Biochemist: The target is a protein adenylyltransferase from Methanobacteriales.

Target sequence: MLSELFKTQERLNILHEVFLRDEIRVTEISKDTNTSKGLVSRFLKEMEKEGLLERKGLKYYNKNTPLVKAIKVMLNLNILKWEEISPSWAQSAALYGSWASGTNTDESDIDIWIKTDKAPSTHELNQLYSKLSSRTSSDVHILILTPEKLDDIKLNDPPFYNSLMKTSLVIEGEPV

Starting binder: MKEERKKKAKELLEKFEKRYEEYKKENDAYEIILRYVQIFLSSNSERMIEYAEKVLKQYLKQQ

The predicted pose of the binder on its target:
Amino acid sequence: MLSELFKTQERLNILHEVFLRDEIRVTEISKDTNTSKGLVSRFLKEMEKEGLLERKGLKYYNKNTPLVKAIKVMLNLNILKWEEISPSWAQSAALYGSWASGTNTDESDIDIWIKTDKAPSTHELNQLYSKLSSRTSSDVHILILTPEKLDDIKLNDPPFYNSLMKTSLVIEGEPV
Amino acid sequence: MKEERKKKAKELLEKFEKRYEEYKKENDAYEIILRYVQIFLSSNSERMIEYAEKVLKQYLKQQ
């Protein structure tokens, strides 16, 4: 049952590690989550029964279906918990890139844009980076969208502008 | 098309809420699903609407 997948913090930790990999081994997940091989083995079998993983011998493989990607984005949002760290100067904010599409790997950057009328000070931006670094070991890229920056992107990089319009996952406020 | 898909996904959300109303007091997984599906549906993205539909359909078929 899908609700059982999120039941405990140990299960959430396993899900996070599993969905960062194409190829999954019980022993590696057990080590990286500090969770018993027995518990991990039973949970991976449950994930296979739910259609999230495919087993081949001693290895499991991520099926990369839209359902799997959707669950992965939900986990990404749960790691960030943007509502707990949102700065007062942000009018709107969104994920874009692989964390928004559920295609991220353990080497992926987290791409966030923040819409604001006035650019934050270096101190304000560094405070936000500090809070983000406590949530994830991934590198964070923050794109500050002032009206001037947004106009510049529209004019000088229309494909990127269109990508932000079409693919951003808005986590606070309004779309681009 | 996007508006029709969004309407369908909102109908699925209503079914989810009705079926699991009692559970949202006792099941943290329901709260996770509800919160993030609502974020998906507030997005101006056909991909996020599809993702919401997939999660809701999977949950609703498990009885």

Structural biologist: Every structure and outcome here is computed, and no binding has been measured.

Biochemist: What happens with Y36W, I39L and Q62A in the binder?

Structural biologist: They are predicted to destabilize the complex severely. In the parent, Y36 and I39 of helix 2 meet target M74, L77, N78 and L169, while Q62 near the C-terminus hydrogen-bonds to target L2 and E50. Alanine cannot make those side-chain bonds, but the mutant has no reliable placement to reveal the cause.

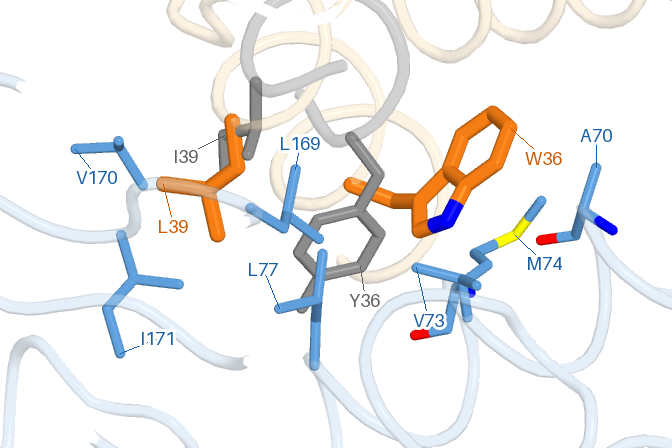
Y36W and I39L near target M74, L77 and L169, with old side chains gray, new ones orange and target residues blue. These views use one predicted model apiece and draw its polar contacts as dashes; a bond that most other predictions lack is treated as absent in the text.

Biochemist: And R47N, E50D and V55A, in helix 3?

Structural biologist: That design falls far behind in the prediction, with an uncertain pose. R47 had hydrogen-bonded to the target's T167 backbone, binder E50 grazed target P66, and V55 touched target M74. Shortening all three may leave them out of reach.

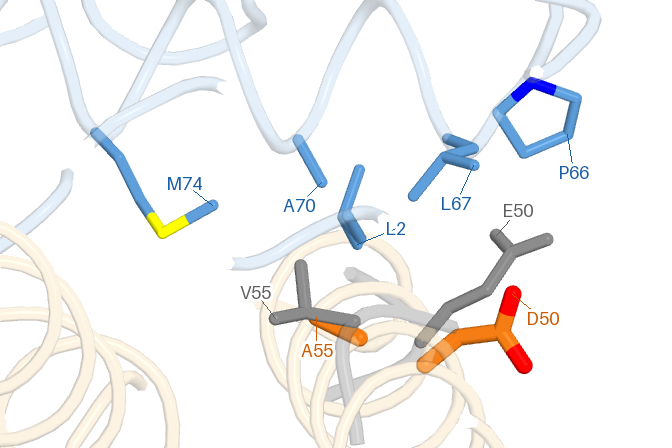
V55A and E50D near target P66, L67 and M74.

Biochemist: What about I32H with Y51L?

Structural biologist: The calculation strongly disfavors them and cannot settle on a pose. I32 in helix 2 only brushed the target, but Y51 in helix 3 lay across target K69, A70 and V73 and hydrogen-bonded to its S101 backbone. Leucine lacks both ring and hydroxyl, which could explain this.

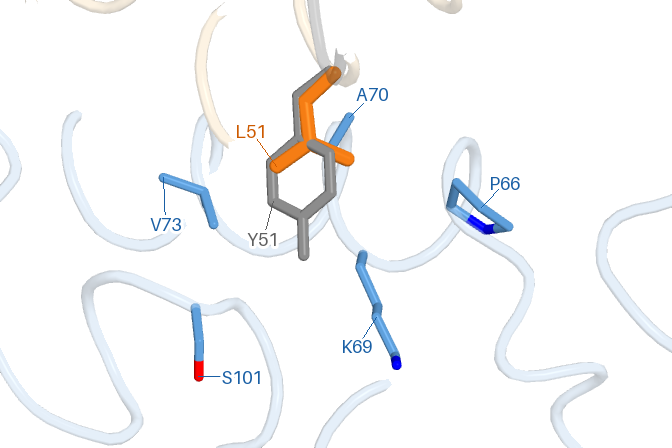
Y51L laid onto the parent's pose, near target K69, V73 and S101.

Biochemist: How does D28L fare alone?

Structural biologist: It is predicted to stabilize the complex and becomes the parent. The aspartate in helix 2 had no consistent partner, whereas leucine rests against target K7 and T8. Binder I32 also gains target L12, though I33 loses target M74. Replacing a charge with hydrocarbon probably extends the buried surface.

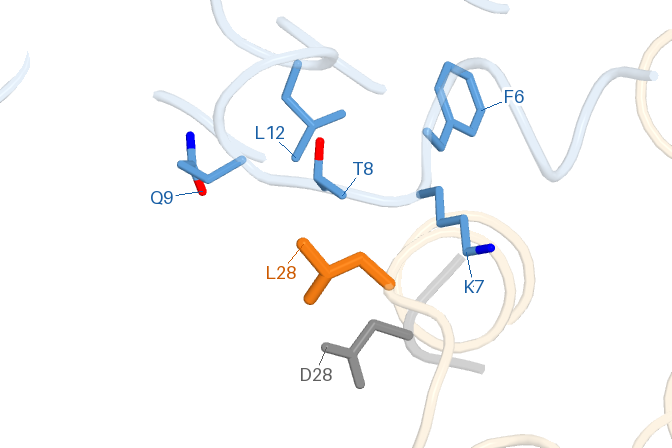
D28L near target K7, T8 and L12.

Biochemist: Suppose we add S45W and Y51I.

Structural biologist: The pair is predicted to be very damaging, leaving no dependable pose. S45, in the loop before helix 3, skimmed target K166, where tryptophan may not fit. Y51 again gives up its ring and its bond to target S101.

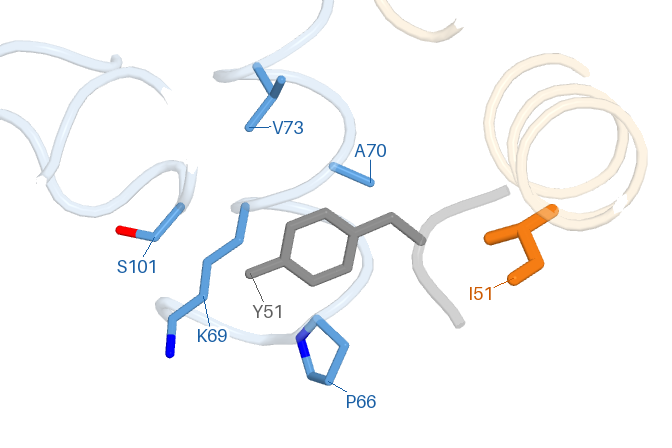
Y51I laid onto the parent's pose, near target P66, V73 and S101.

Biochemist: What do A29V, Y36M and I39L do?

Structural biologist: They come out far behind in the prediction, without a convincing pose. In helix 2, A29 sat against target S3 and F6, where valine might be crowded. Y36 and I39 had contacted target N78 and L169, among others, but no single cause can be isolated.

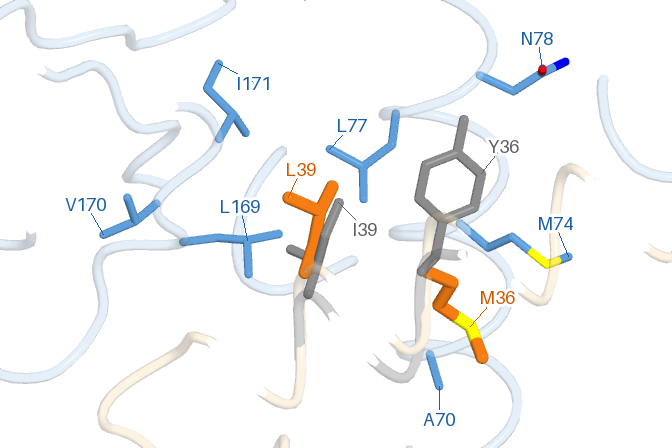
Y36M and I39L near target M74, N78 and L169.

Biochemist: And Y36F, M48L and Y51I?

Structural biologist: Predicted stability drops sharply, and the placement is unresolved. Both tyrosines lose hydroxyls, putting the bonds to target N78 and S101 at risk, while M48 in helix 3 had covered target L169. Every design lacking Y51 so far has fared badly, though always with other mutations present.

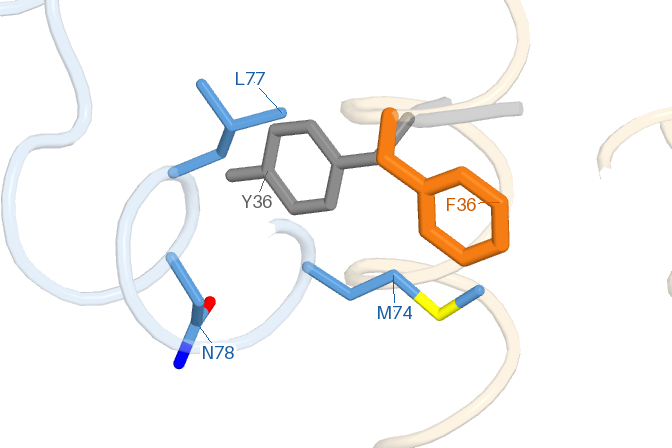
Y36F near target M74, L77 and N78.

Biochemist: How about S43E, R47N and Y59F?

Structural biologist: These are heavily disfavored by the calculation, again with no trustworthy pose. Loop residue S43 lay beside target L169, an awkward neighbor for a charge, and Y59 in helix 3 met target L2 and S3. Losing R47's bond to target T167 may also matter.

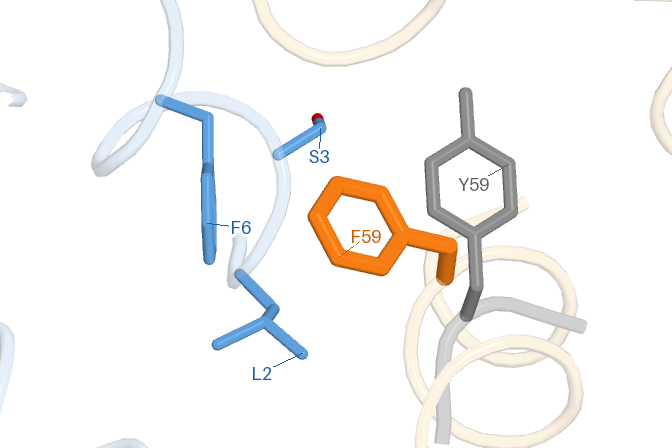
Y59F near target L2, S3 and F6.

Biochemist: What does S45F do by itself?

Structural biologist: It is predicted to be highly damaging. Serine made only a glancing contact with target K166, yet phenylalanine leaves the binder without a credible pose. Together with S45W, this suggests that the loop cannot accommodate a large ring here.

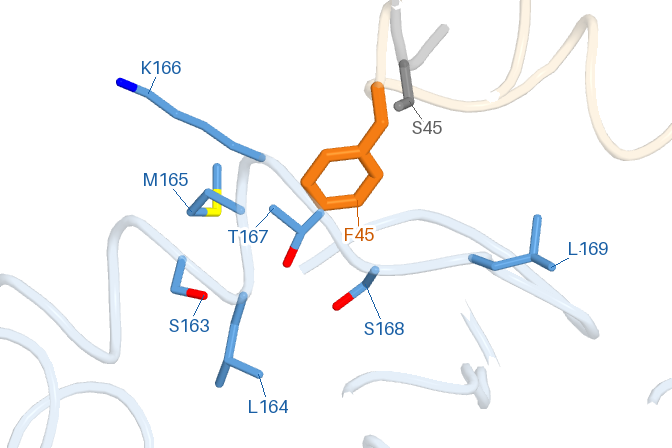
S45F laid onto the parent's pose, near target M165, K166 and T167.

Biochemist: What about I39L with Q58F?

Structural biologist: They come out ahead in the prediction, and both carry forward. Residue 39 shifts from target L169 to L77. In helix 3, glutamine had touched target L2 and L67, while phenylalanine spans M1, E50 and L67, plausibly burying more nonpolar surface. The gain comes despite Y36 losing its bond to target N78.

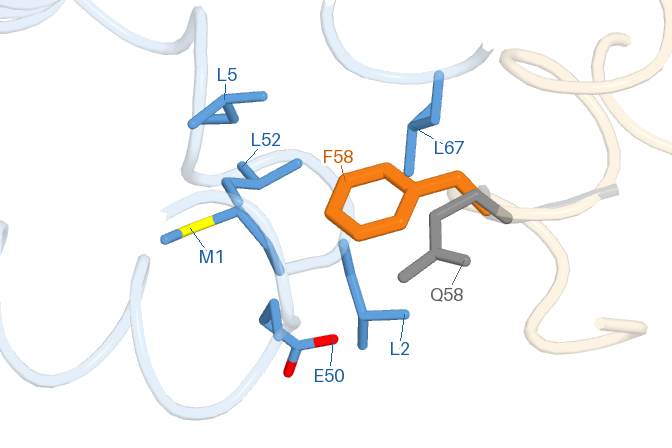
Q58F near target M1, E50 and L67.

Biochemist: And I32L, I33L and V55F?

Structural biologist: The calculation disfavors them. F55 reaches target L2, I71 and M74, where valine met A70 and M74. L33 keeps target F6, but residue 32 loses F6 and L12, and binder residues 27 to 29 lose contacts too. Perhaps the larger ring nudges helix 2 away.

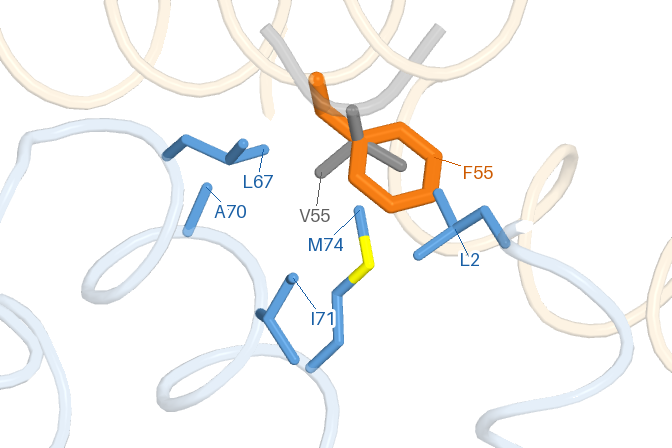
V55F near target L2, I71 and M74.

Biochemist: How do K2I, Y36T and M48H turn out?

Structural biologist: They are predicted to be advantageous, giving a new parent. Binder residue 2, in helix 1, stays off the interface. T36 keeps target M74 and L77, though not tyrosine's N78 contact or bond to L77. H48 retains target L169 and adds a hydrogen bond to the A100 backbone, while binder S43 bonds to target S168. These bonds may outweigh contacts lost around binder residue 28.

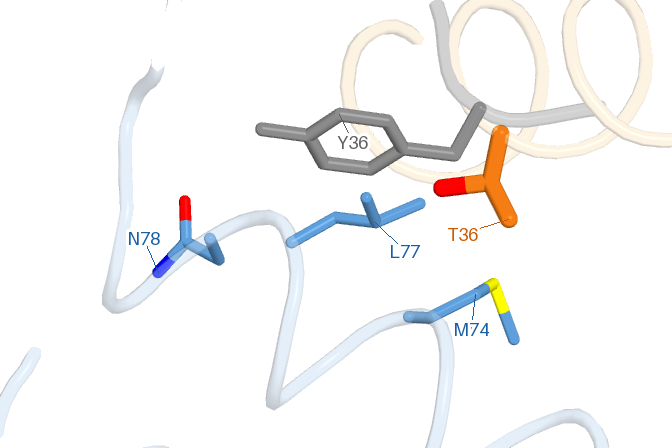
Y36T near target M74, L77 and N78.

Biochemist: What of Y20W, I33L and F58L?

Structural biologist: This design trails the parent in the prediction. Y20 and its helix 1 neighbors F16 and Y23 had touched target L2, and all three positions lose it. L33 trades target L2 and F6 for M74, and L58 trades target E50 for L2. Reduced aromatic coverage is a plausible cost.

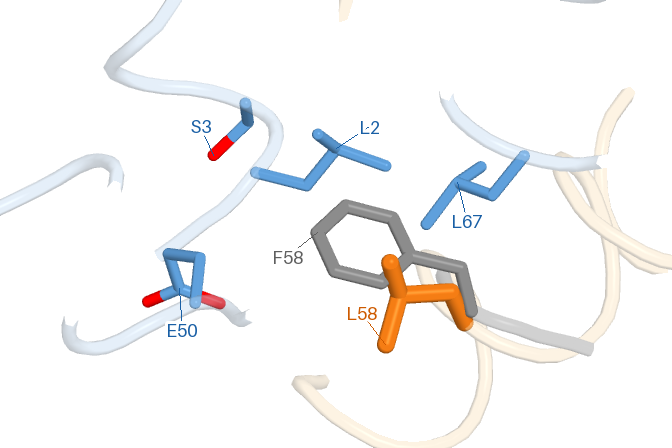
F58L near target L2, E50 and L67.

Biochemist: And I32F, F58E and Q63I?

Structural biologist: They are predicted to destabilize the complex. F32 adds target F6 and N78 to its M74 contact, but E58 puts a negative charge near target E50, probably causing repulsion. The terminal residue loses its faint contact with target M1, and helix 1 again leaves target L2.

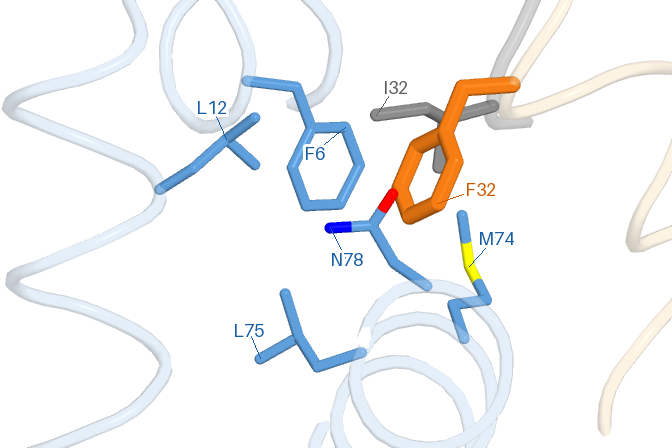
I32F near target F6, M74 and N78.

Biochemist: What happens with M1S, Y20A and A29S?

Structural biologist: The calculation prefers the parent. Binder residue 1 contacts nothing either way. S29 keeps target F6 and adds hydrogen bonds to the S3 and K7 backbone, but alanine at 20 cannot reach target L2, and F40 loses target A70. The new bonds apparently do not compensate.

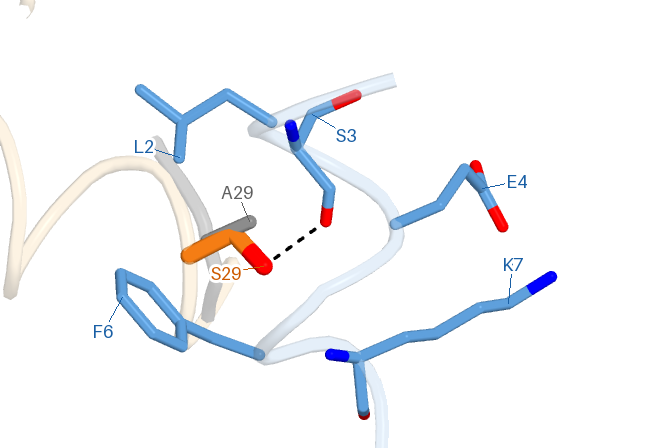
A29S near target S3, F6 and K7.

Biochemist: How about Y20W, T36W and F40M?

Structural biologist: They come out behind in the prediction. W20 moves from target L2 to S3, and W36 adds target K81 and a bond to N78. However, F40 in helix 2 had covered target A70, V73 and L169, and methionine makes only light contacts there. That hydrophobic patch may need the ring.

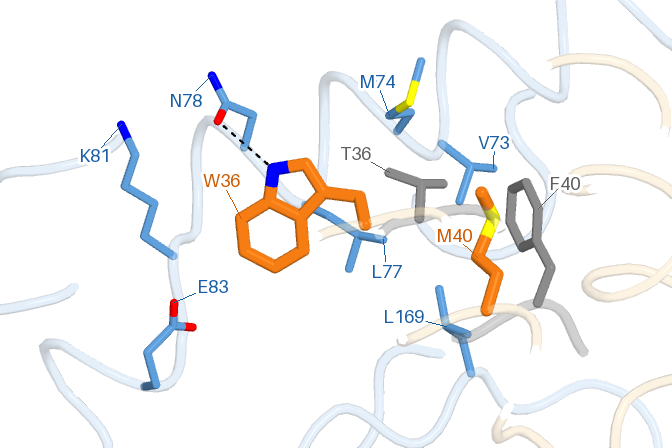
T36W and F40M near target V73, N78 and L169.

Biochemist: And I32L, K54A and V55L?

Structural biologist: The calculation favors them, and they are kept. L32 adds target N78 to M74, and binder I33 regains M74. In helix 3, A54 still meets target P66 and L67, and L55 still meets M74. Hydrocarbon may fit more snugly around that methionine, although such modest contact changes do not fully explain the gain.

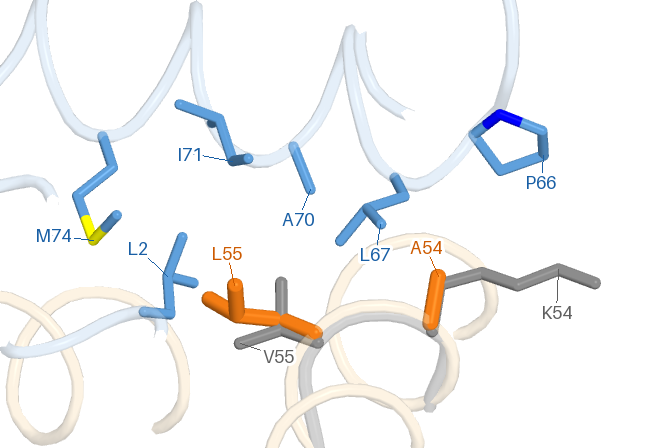
V55L and K54A near target P66, L67 and M74.

Biochemist: Which design is best overall?

Structural biologist: That one, carrying K2I, D28L, I32L, Y36T, I39L, M48H, K54A, V55L and Q58F. It is predicted to be far more favorable than the start, with a confidently modelled interface.

Final binder: MIEERKKKAKELLEKFEKRYEEYKKENLAYELILRTVQLFLSSNSERHIEYAEALLKFYLKQQ

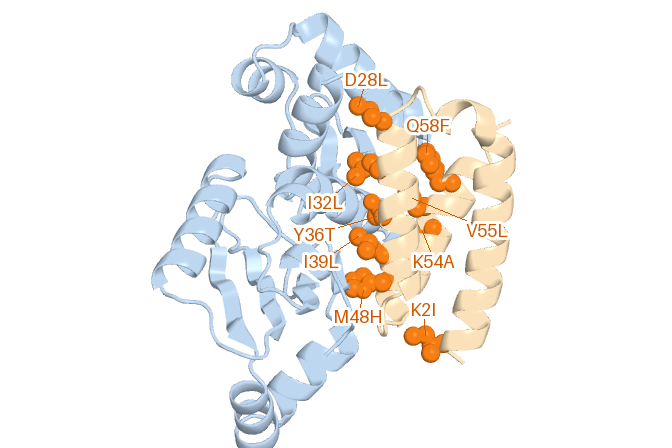
The final complex, with the target pale blue, the binder pale orange and side chains that differ from the start as orange spheres.

Biochemist: So what does this target want from a binder?

Structural biologist: The predictions favor a largely nonpolar face on helices 2 and 3. Binder L32, I33, T36 and L55 surround target M74, L39 meets L77, and leucine beats aspartate at 28. Rings appear useful at binder 40, 51 and 58, covering target A70, V73 and L67, and Y20 may help from helix 1. At the edge, binder S43, S45, H48, Y51 and Y59 hydrogen-bond to the target's backbone.

The predictions argue against bulky rings at binder 45 and, less directly, against negative charge at 58, replacing Y51 or F40, and shortening R47. Only D28L and S45F appear alone, so the other preferences are inferences from combined mutations.